# Mutating a nanobody against hemerythrin

The target is hemerythrin from Gammaproteobacteria: MPLITWSKDLSVGIESIDQQHKELISIINTLNDAMSLEDPRDIFRKSFTDLTQYTKKHFAYEEELFEKYGYQENIEHKRQHDELIVQLNELKDKFDHYQMDMTEQVMQFLKDWLTYHIQKSDKDYSQFLISCGAK

The starting nanobody, numbered sequentially along its chain: QVQLVESGGGLVQAGGSLRLSCAASGSFLFIIDMGWYRQAPGKQREVVATSRGSFLTDYADSVKGRFTISRDNDKNTVDLQMNNLKPEDTADYYCRARALLESGNIEDYWGQGTQVTVSS

Here is the predicted structure of the unmutated complex.
Amino acid sequence: MPLITWSKDLSVGIESIDQQHKELISIINTLNDAMSLEDPRDIFRKSFTDLTQYTKKHFAYEEELFEKYGYQENIEHKRQHDELIVQLNELKDKFDHYQMDMTEQVMQFLKDWLTYHIQKSDKDYSQFLISCGAK
Amino acid sequence: QVQLVESGGGLVQAGGSLRLSCAASGSFLFIIDMGWYRQAPGKQREVVATSRGSFLTDYADSVKGRFTISRDNDKNTVDLQMNNLKPEDTADYYCRARALLESGNIEDYWGQGTQVTVSS
Repeated sequence: MPLITWSKDLSVGIESIDQQHKELISIINTLNDAMSLEDPRDIFRKSFTDLTQYTKKHFAYEEELFEKYGYQENIEHKRQHDELIVQLNELKDKFDHYQMDMTEQVMQFLKDWLTYHIQKSDKDYSQFLISCGAK
Repeated sequence: QVQLVESGGGLVQAGGSLRLSCAASGSFLFIIDMGWYRQAPGKQREVVATSRGSFLTDYADSVKGRFTISRDNDKNTVDLQMNNLKPEDTADYYCRARALLESGNIEDYWGQGTQVTVSS
């Protein structure tokens, strides 16, 4: 069973954004699957790099939509994105410098890090962007 | 490994306001969430408000619209602004934090509590 299974509860109703969320989920699931490997560190390092880079790309995509359509909570949502990036960078930095063990609790943190943002913050823009024709 | 220190409690008349503050210090990667709980005499401890990060907030129904939780991630503090206080808000108020430690473990920490008394 993957750590995060896509469900309708995670959809924001915008296909382009849902596909990017599915990609973020896939990267986190790859990290989690590597926990069972004998020598997972190269996969962990690559997956953390992929997660960091794709998260920045995805947040930029959302922020460009906010600017394009004039989403009024744009500044607050960007602040949330910046906080999430800081958390992810700190986690990656500690991992890269052997200052953190990868555990099931760290994986639970990453699951919650993504899914709570989607469910609590990304859904706030859903009705507005859909009404503007975002796809 | 983490210490929580509350401040800001006291005596206030009904309709008044108080601001509670809690600071986390010690050894951790970061604080996942912080919140305020309260325990009135003869009752079980209950959640008042929580904040995950600086933006995902939740409130008990009894305090919605009157209390505001806010968090400063740089200082690792969480504040509870309590407005329009009622005698029913009289309780010991406790700060709670969940921290991700460098060991990769997530652990709960509690403050010592601060007393809030609301007189009628």

All structures here are computer models, and the effects on binding are predicted from them rather than measured.

## Round 1: Glu102Gln

What happens when Glu102Gln removes a charge from the binder's CDR3?

Result: Predicted binding is about the same, so the starting sequence remains the working design. Glutamate forms a salt bridge with target Lys94, whereas glutamine only grazes target Gln99, Met100 and Asp101. The bridge seems to contribute little.

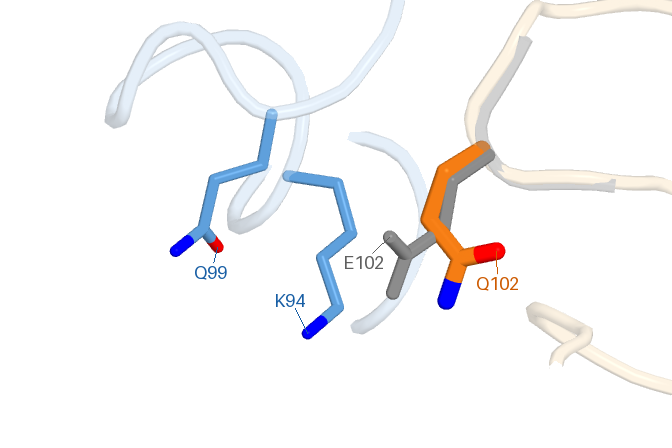
Glu102Gln near target Lys94 and Gln99, with the old side chain gray, the new one orange and target residues blue. Here and below, any dashes link polar atoms that lie close in one sampled model; the text follows the consensus of the predictions, so the two can differ.

## Round 2: Leu29Arg

How does Leu29Arg, a long, charged side chain in CDR1, fare?

Result: Predicted binding is much weaker, and leucine stays. It rests against target Lys94 and Met100, while the arginine variant cannot be placed reliably. Extra length or a positive charge beside the lysine may be responsible.

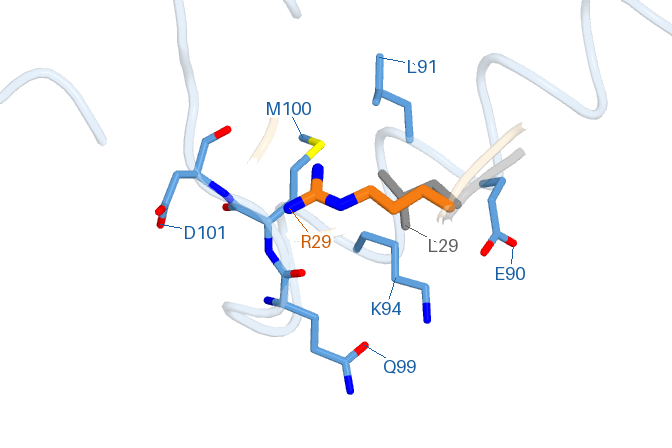
Leu29Arg laid onto the earlier pose, near target Glu90, Lys94 and Met100.

## Round 3: Leu100Thr

What does the smaller, more polar side chain of Leu100Thr do in CDR3?

Result: It is expected to hurt badly and is dropped. Leucine only brushes target Leu91 and Val106, yet threonine leaves no dependable binding pose. Such light contacts hardly explain the loss, though the patch may prefer a hydrophobic neighbor.

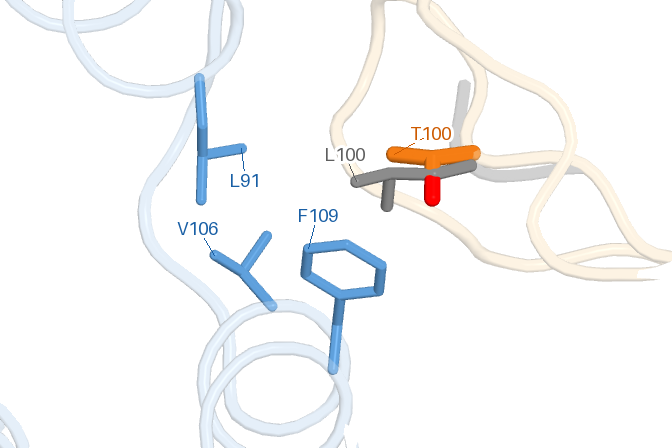
Leu100Thr laid onto the earlier pose, near target Leu91, Val106 and Phe109.

## Round 4: Gly104Gln

What if Gly104Gln adds a side chain in CDR3?

Result: The variant comes out far behind, so glycine stays. Its backbone hydrogen-bonds to target Thr103, and with glutamine the binder's placement becomes uncertain. The loop may need glycine's flexibility or small size.

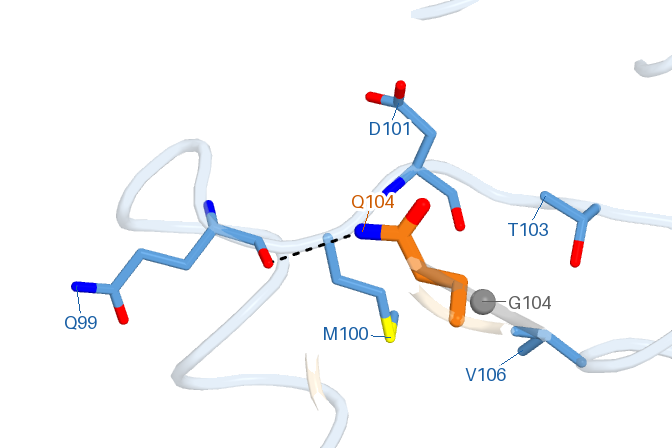
Gly104Gln near target Asp101, Thr103 and Val106.

## Round 5: Ser103Gly

And if Ser103Gly removes the side chain next door?

Result: The prediction hardly moves, and serine stays. Both residues skim target Asp101 and Thr103, with glycine also near Gln99, so the hydroxyl appears to do little.

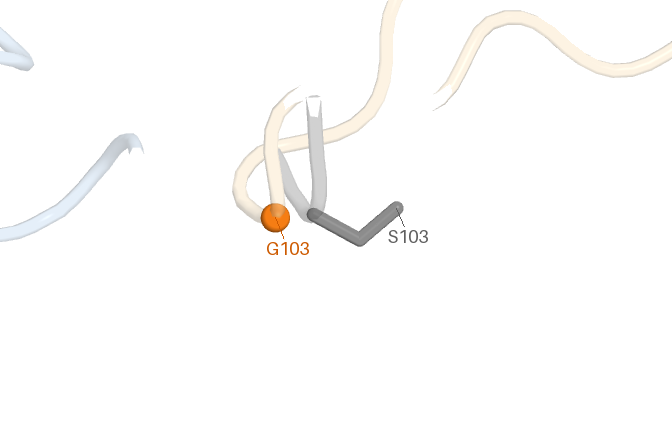
Ser103Gly, with no target residue close enough to draw.

## Round 6: Leu29Ala + Leu100Ile

How does Leu29Ala + Leu100Ile, trimming a CDR1 side chain and reshaping one in CDR3, compare?

Result: Predicted binding is stronger, and this becomes the working design. Ala29 still lies against target Lys94 and Met100, while Ile100 trades leucine's glancing contacts for packing against target Met100 and Phe109. Binder Phe30 gains target Gln87, binder Arg52 loses target Tyr116, and binder Glu102 exchanges its salt bridge for contact with target Gln99. A better hydrophobic fit is plausible, but neither mutation can be credited alone.

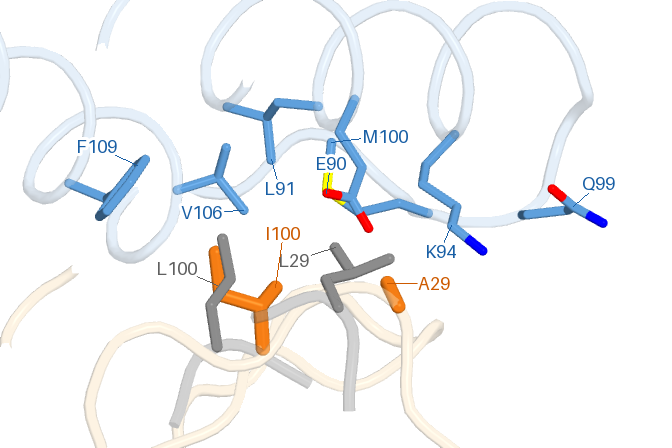
Leu29Ala + Leu100Ile near target Leu91, Lys94, Met100 and Phe109.

## Round 7: Arg52Tyr

What comes of Arg52Tyr, exchanging a charge for an aromatic ring in CDR2?

Result: The two designs are roughly level in the prediction, and arginine is kept. A faint contact with target Asp112 gives way to a faint one with target Phe109, suggesting that neither side chain anchors this design.

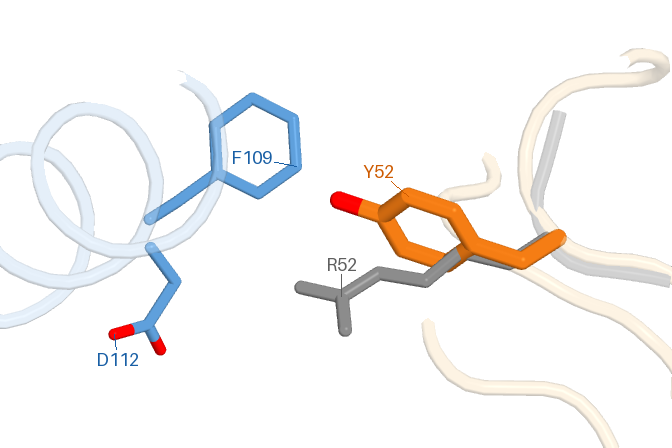
Arg52Tyr near target Phe109 and Asp112.

## Round 8: Ala29Glu + Phe55Asn

What follows when Ala29Glu + Phe55Asn makes CDR1 and CDR2 more polar?

Result: Predicted binding is far weaker, and the pair is discarded. Beforehand, Ala29 meets target Lys94 and Met100, and Phe55 meets target Gln80 and Glu83. Afterward, no trustworthy pose emerges, and either mutation could be the cause.

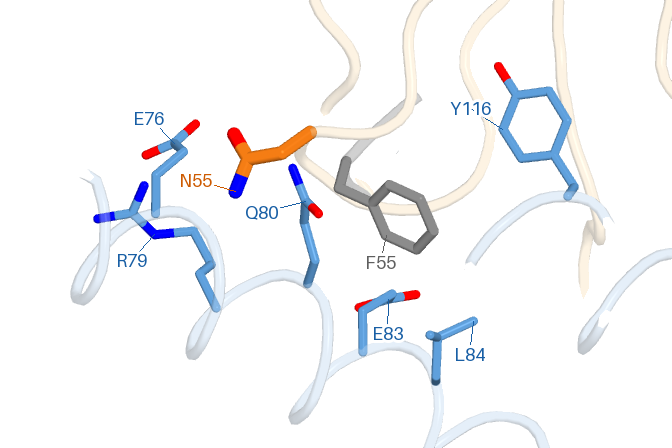
Phe55Asn near target Arg79, Gln80, Glu83 and Leu84.

## Round 9: Ala29Tyr

How does CDR1 respond to the large ring of Ala29Tyr?

Result: It is expected to hurt greatly, so alanine stays. Alanine fits against target Lys94 and Met100, while the tyrosine variant has no reliable placement. Together with the arginine result, this suggests limited room.

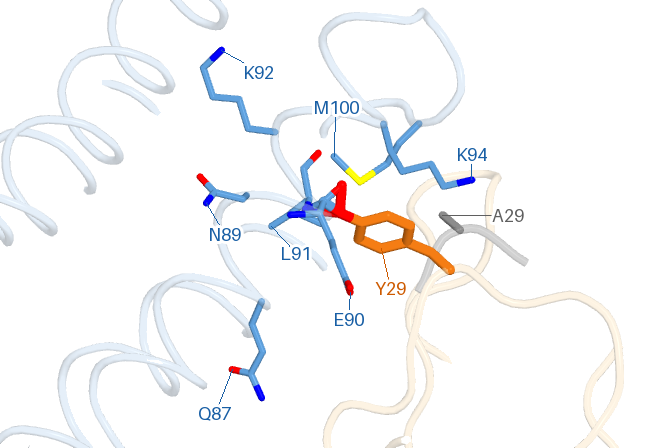
Ala29Tyr near target Glu90, Leu91, Lys94 and Met100.

## Round 10: Phe30Tyr + Phe55Asn

What if Phe30Tyr + Phe55Asn replaces a phenylalanine in both CDR1 and CDR2?

Result: Predicted binding is essentially unchanged, and neither is adopted. Tyr30 keeps target Gln87 and Glu90 but exchanges Phe109 for Leu91, and Asn55 shifts from target Gln80 and Glu83 to Arg79. Binder Ile100 gains target Leu91, while binder Leu56 loses target Tyr116. Since Asn55 is tolerated here, Ala29Glu is the likelier cause of the loss in round 8.

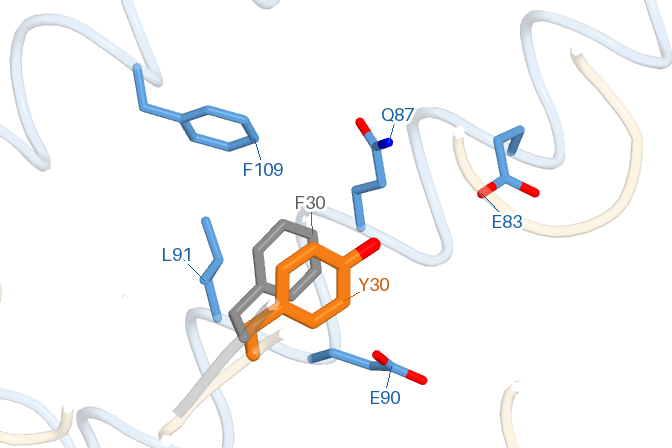
Phe30Tyr near target Gln87, Glu90, Leu91 and Phe109.

## Round 11: Ile106Ala

What is the effect of shortening a CDR3 side chain with Ile106Ala?

Result: It comes out ahead in the prediction and joins the working design. Alanine keeps both the packing and the backbone hydrogen bond with target Gln105. Binder Ser54 gains a hydrogen bond to target Arg79, and binder Arg52 regains target Tyr116. Binder Phe30 leaves target Gln87 and Glu90 for Met100, and binder Ile100 loses target Phe109. Less bulk may let the whole interface settle differently.

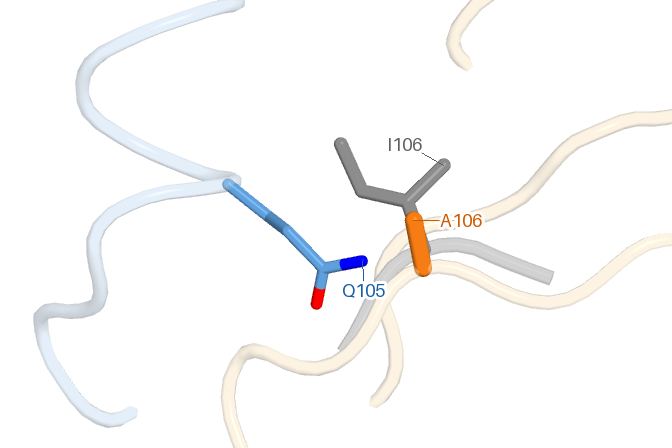
Ile106Ala beside target Gln105.

## Round 12: Ser54Pro + Ile100Phe

Where does Ser54Pro + Ile100Phe, stiffening CDR2 and adding bulk to CDR3, lead?

Result: Predicted binding is weaker, and both are left out. Proline lies against target Glu83 and Leu84 but has neither a hydroxyl nor a backbone NH, and serine's hydrogen bonds to target Arg79 and Glu83 disappear. Phe100 keeps isoleucine's contacts and adds target Phe109. The lost bonds may outweigh that gain, though the mutations are not tested separately.

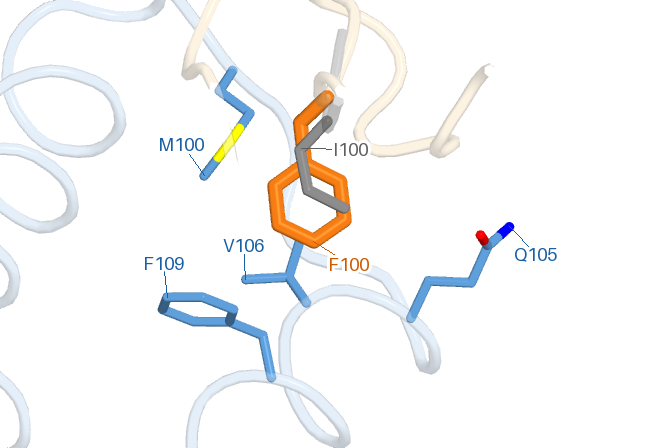
Ile100Phe near target Met100, Gln105, Val106 and Phe109.

## Round 13: Glu102Leu + Gly104Gln

How does CDR3 take Glu102Leu + Gly104Gln?

Result: The pair falls far behind and is dropped. Glu102 touches target Gln99 and shares a backbone hydrogen bond with target Asp101, while Gly104 bonds to target Thr103. The variant cannot be positioned with confidence. Given round 4, Gly104Gln could account for this alone.

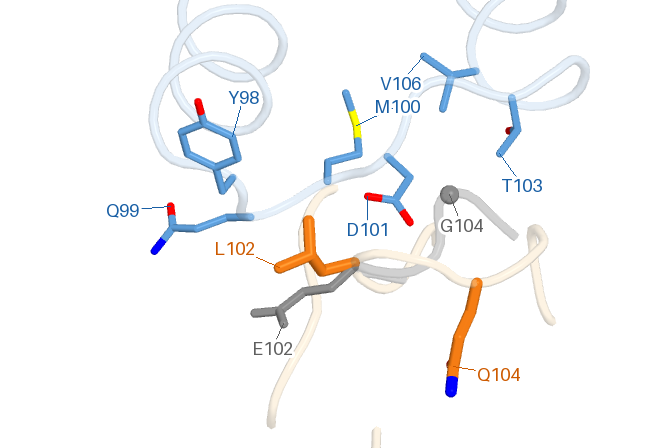
Glu102Leu + Gly104Gln laid onto the earlier pose, near target Gln99, Asp101 and Thr103.

## Round 14: Gly104Leu

What about a hydrophobic side chain in this loop, with Gly104Leu?

Result: Predicted binding is much weaker, and glycine remains. Its backbone bond to target Thr103 gives way to an uncertain pose. Polar and hydrophobic replacements fare alike, pointing to space or backbone shape.

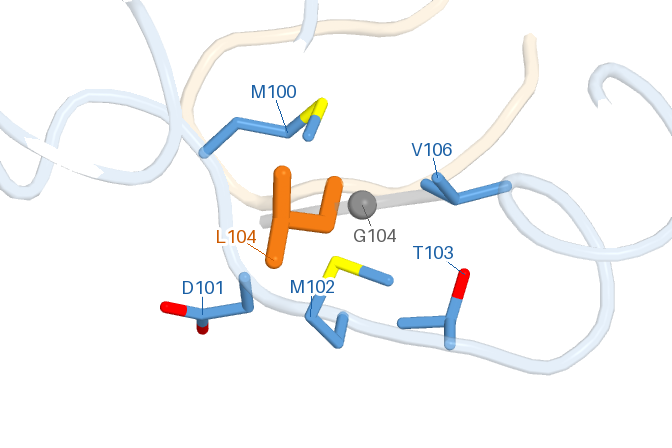
Gly104Leu laid onto the earlier pose, near target Asp101, Thr103 and Val106.

## Round 15: Phe55Ala

What happens when Phe55Ala removes the ring from CDR2?

Result: It is expected to hurt, so phenylalanine stays. The ring covers target Gln80, Glu83 and Leu84, whereas alanine reaches only Gln80. Binder Ser54 also loses its backbone bond to target Glu83. With asparagine tolerated in round 10, reach may matter more than aromaticity.

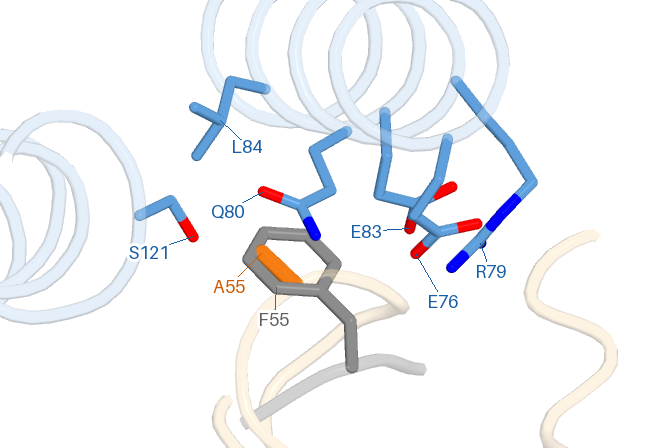
Phe55Ala near target Gln80, Glu83 and Leu84.

## Round 16: Ser54Ile + Gly104Val

How do the branched side chains of Ser54Ile + Gly104Val fare in CDR2 and CDR3?

Result: They come out far behind and are not kept. Ser54 hydrogen-bonds to target Arg79 and Glu83, and Gly104 to target Thr103, but the variant has no dependable pose. Losing glycine may be enough, leaving isoleucine's effect unknown.

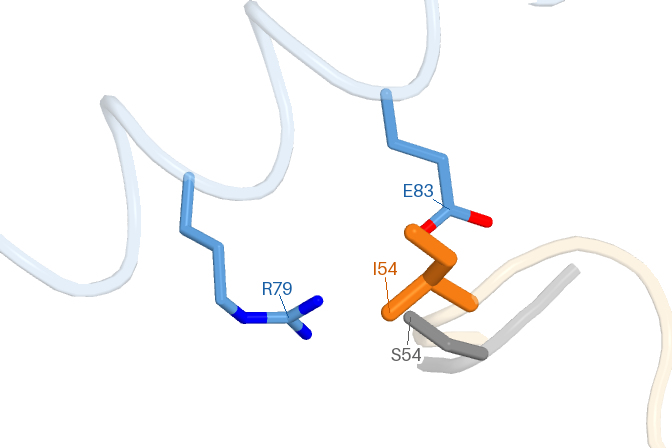
Ser54Ile laid onto the earlier pose, near target Arg79 and Glu83.

## Round 17: Gly104Gln

What does Gly104Gln do alone in the current working design?

Result: Predicted binding is again far weaker, and glycine stays. No reliable pose replaces the one with its bond to target Thr103, so the adopted mutations apparently do not relax this CDR3 constraint.

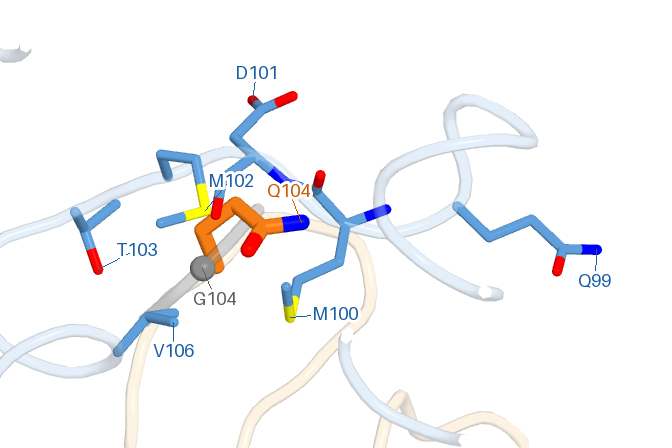
Gly104Gln laid onto the earlier pose, near target Asp101, Thr103 and Val106.

## Round 18: Leu56Lys

What if Leu56Lys adds a positive charge to CDR2?

Result: The variant comes out behind, and leucine is retained. Leucine lies against target Tyr116 and Lys120, while lysine keeps only Tyr116, perhaps because the like charges repel. Binder Phe30 also shifts from target Leu91 and Met100 to Gln87 and Glu90.

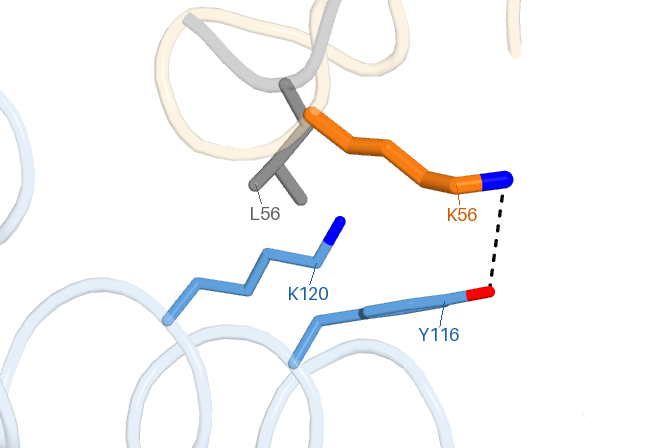
Leu56Lys near target Tyr116 and Lys120.

## Leu29Ala + Leu100Ile + Ile106Ala

Which design is best overall?

The one carrying Leu29Ala + Leu100Ile + Ile106Ala has far stronger predicted binding than the start, with moderate confidence in its modelled interface.

Its sequence: QVQLVESGGGLVQAGGSLRLSCAASGSFAFIIDMGWYRQAPGKQREVVATSRGSFLTDYADSVKGRFTISRDNDKNTVDLQMNNLKPEDTADYYCRARAILESGNAEDYWGQGTQVTVSS

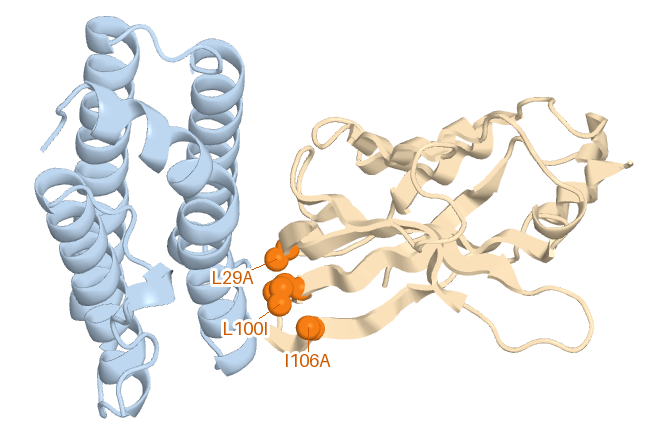
The final complex, with the target pale blue, the binder pale orange and the side chains that differ from the start as orange spheres.

## What does this target want from a binder?

The predictions favor hydrophobic side chains over target Leu91, Met100, Val106 and Phe109, supplied by binder Phe30, Ile32 and Ile100. The best design flanks these with small alanines at 29 and 106.

In CDR2, they favor a small hydrogen-bonding Ser54 facing target Arg79 and Glu83, with binder framework Asn73 also bonding to Glu83. Binder position 55 does better with more reach than alanine offers, and an uncharged Leu56 suits target Tyr116 and Lys120.

In CDR3, binder positions 102, 104 and 106 make backbone hydrogen bonds to target Asp101, Thr103 and Gln105, and glycine at 104 is the clearest preference. The charges at binder positions 52 and 102 matter little when tested, although Arg52 forms a salt bridge with target Asp112 in the final model.

On the binder, the predictions argue against replacing Gly104 and against arginine, tyrosine and probably glutamate at 29, threonine at 100, alanine at 55 and lysine at 56. Replacing Ser54 also looks unfavorable, but is tested only in pairs.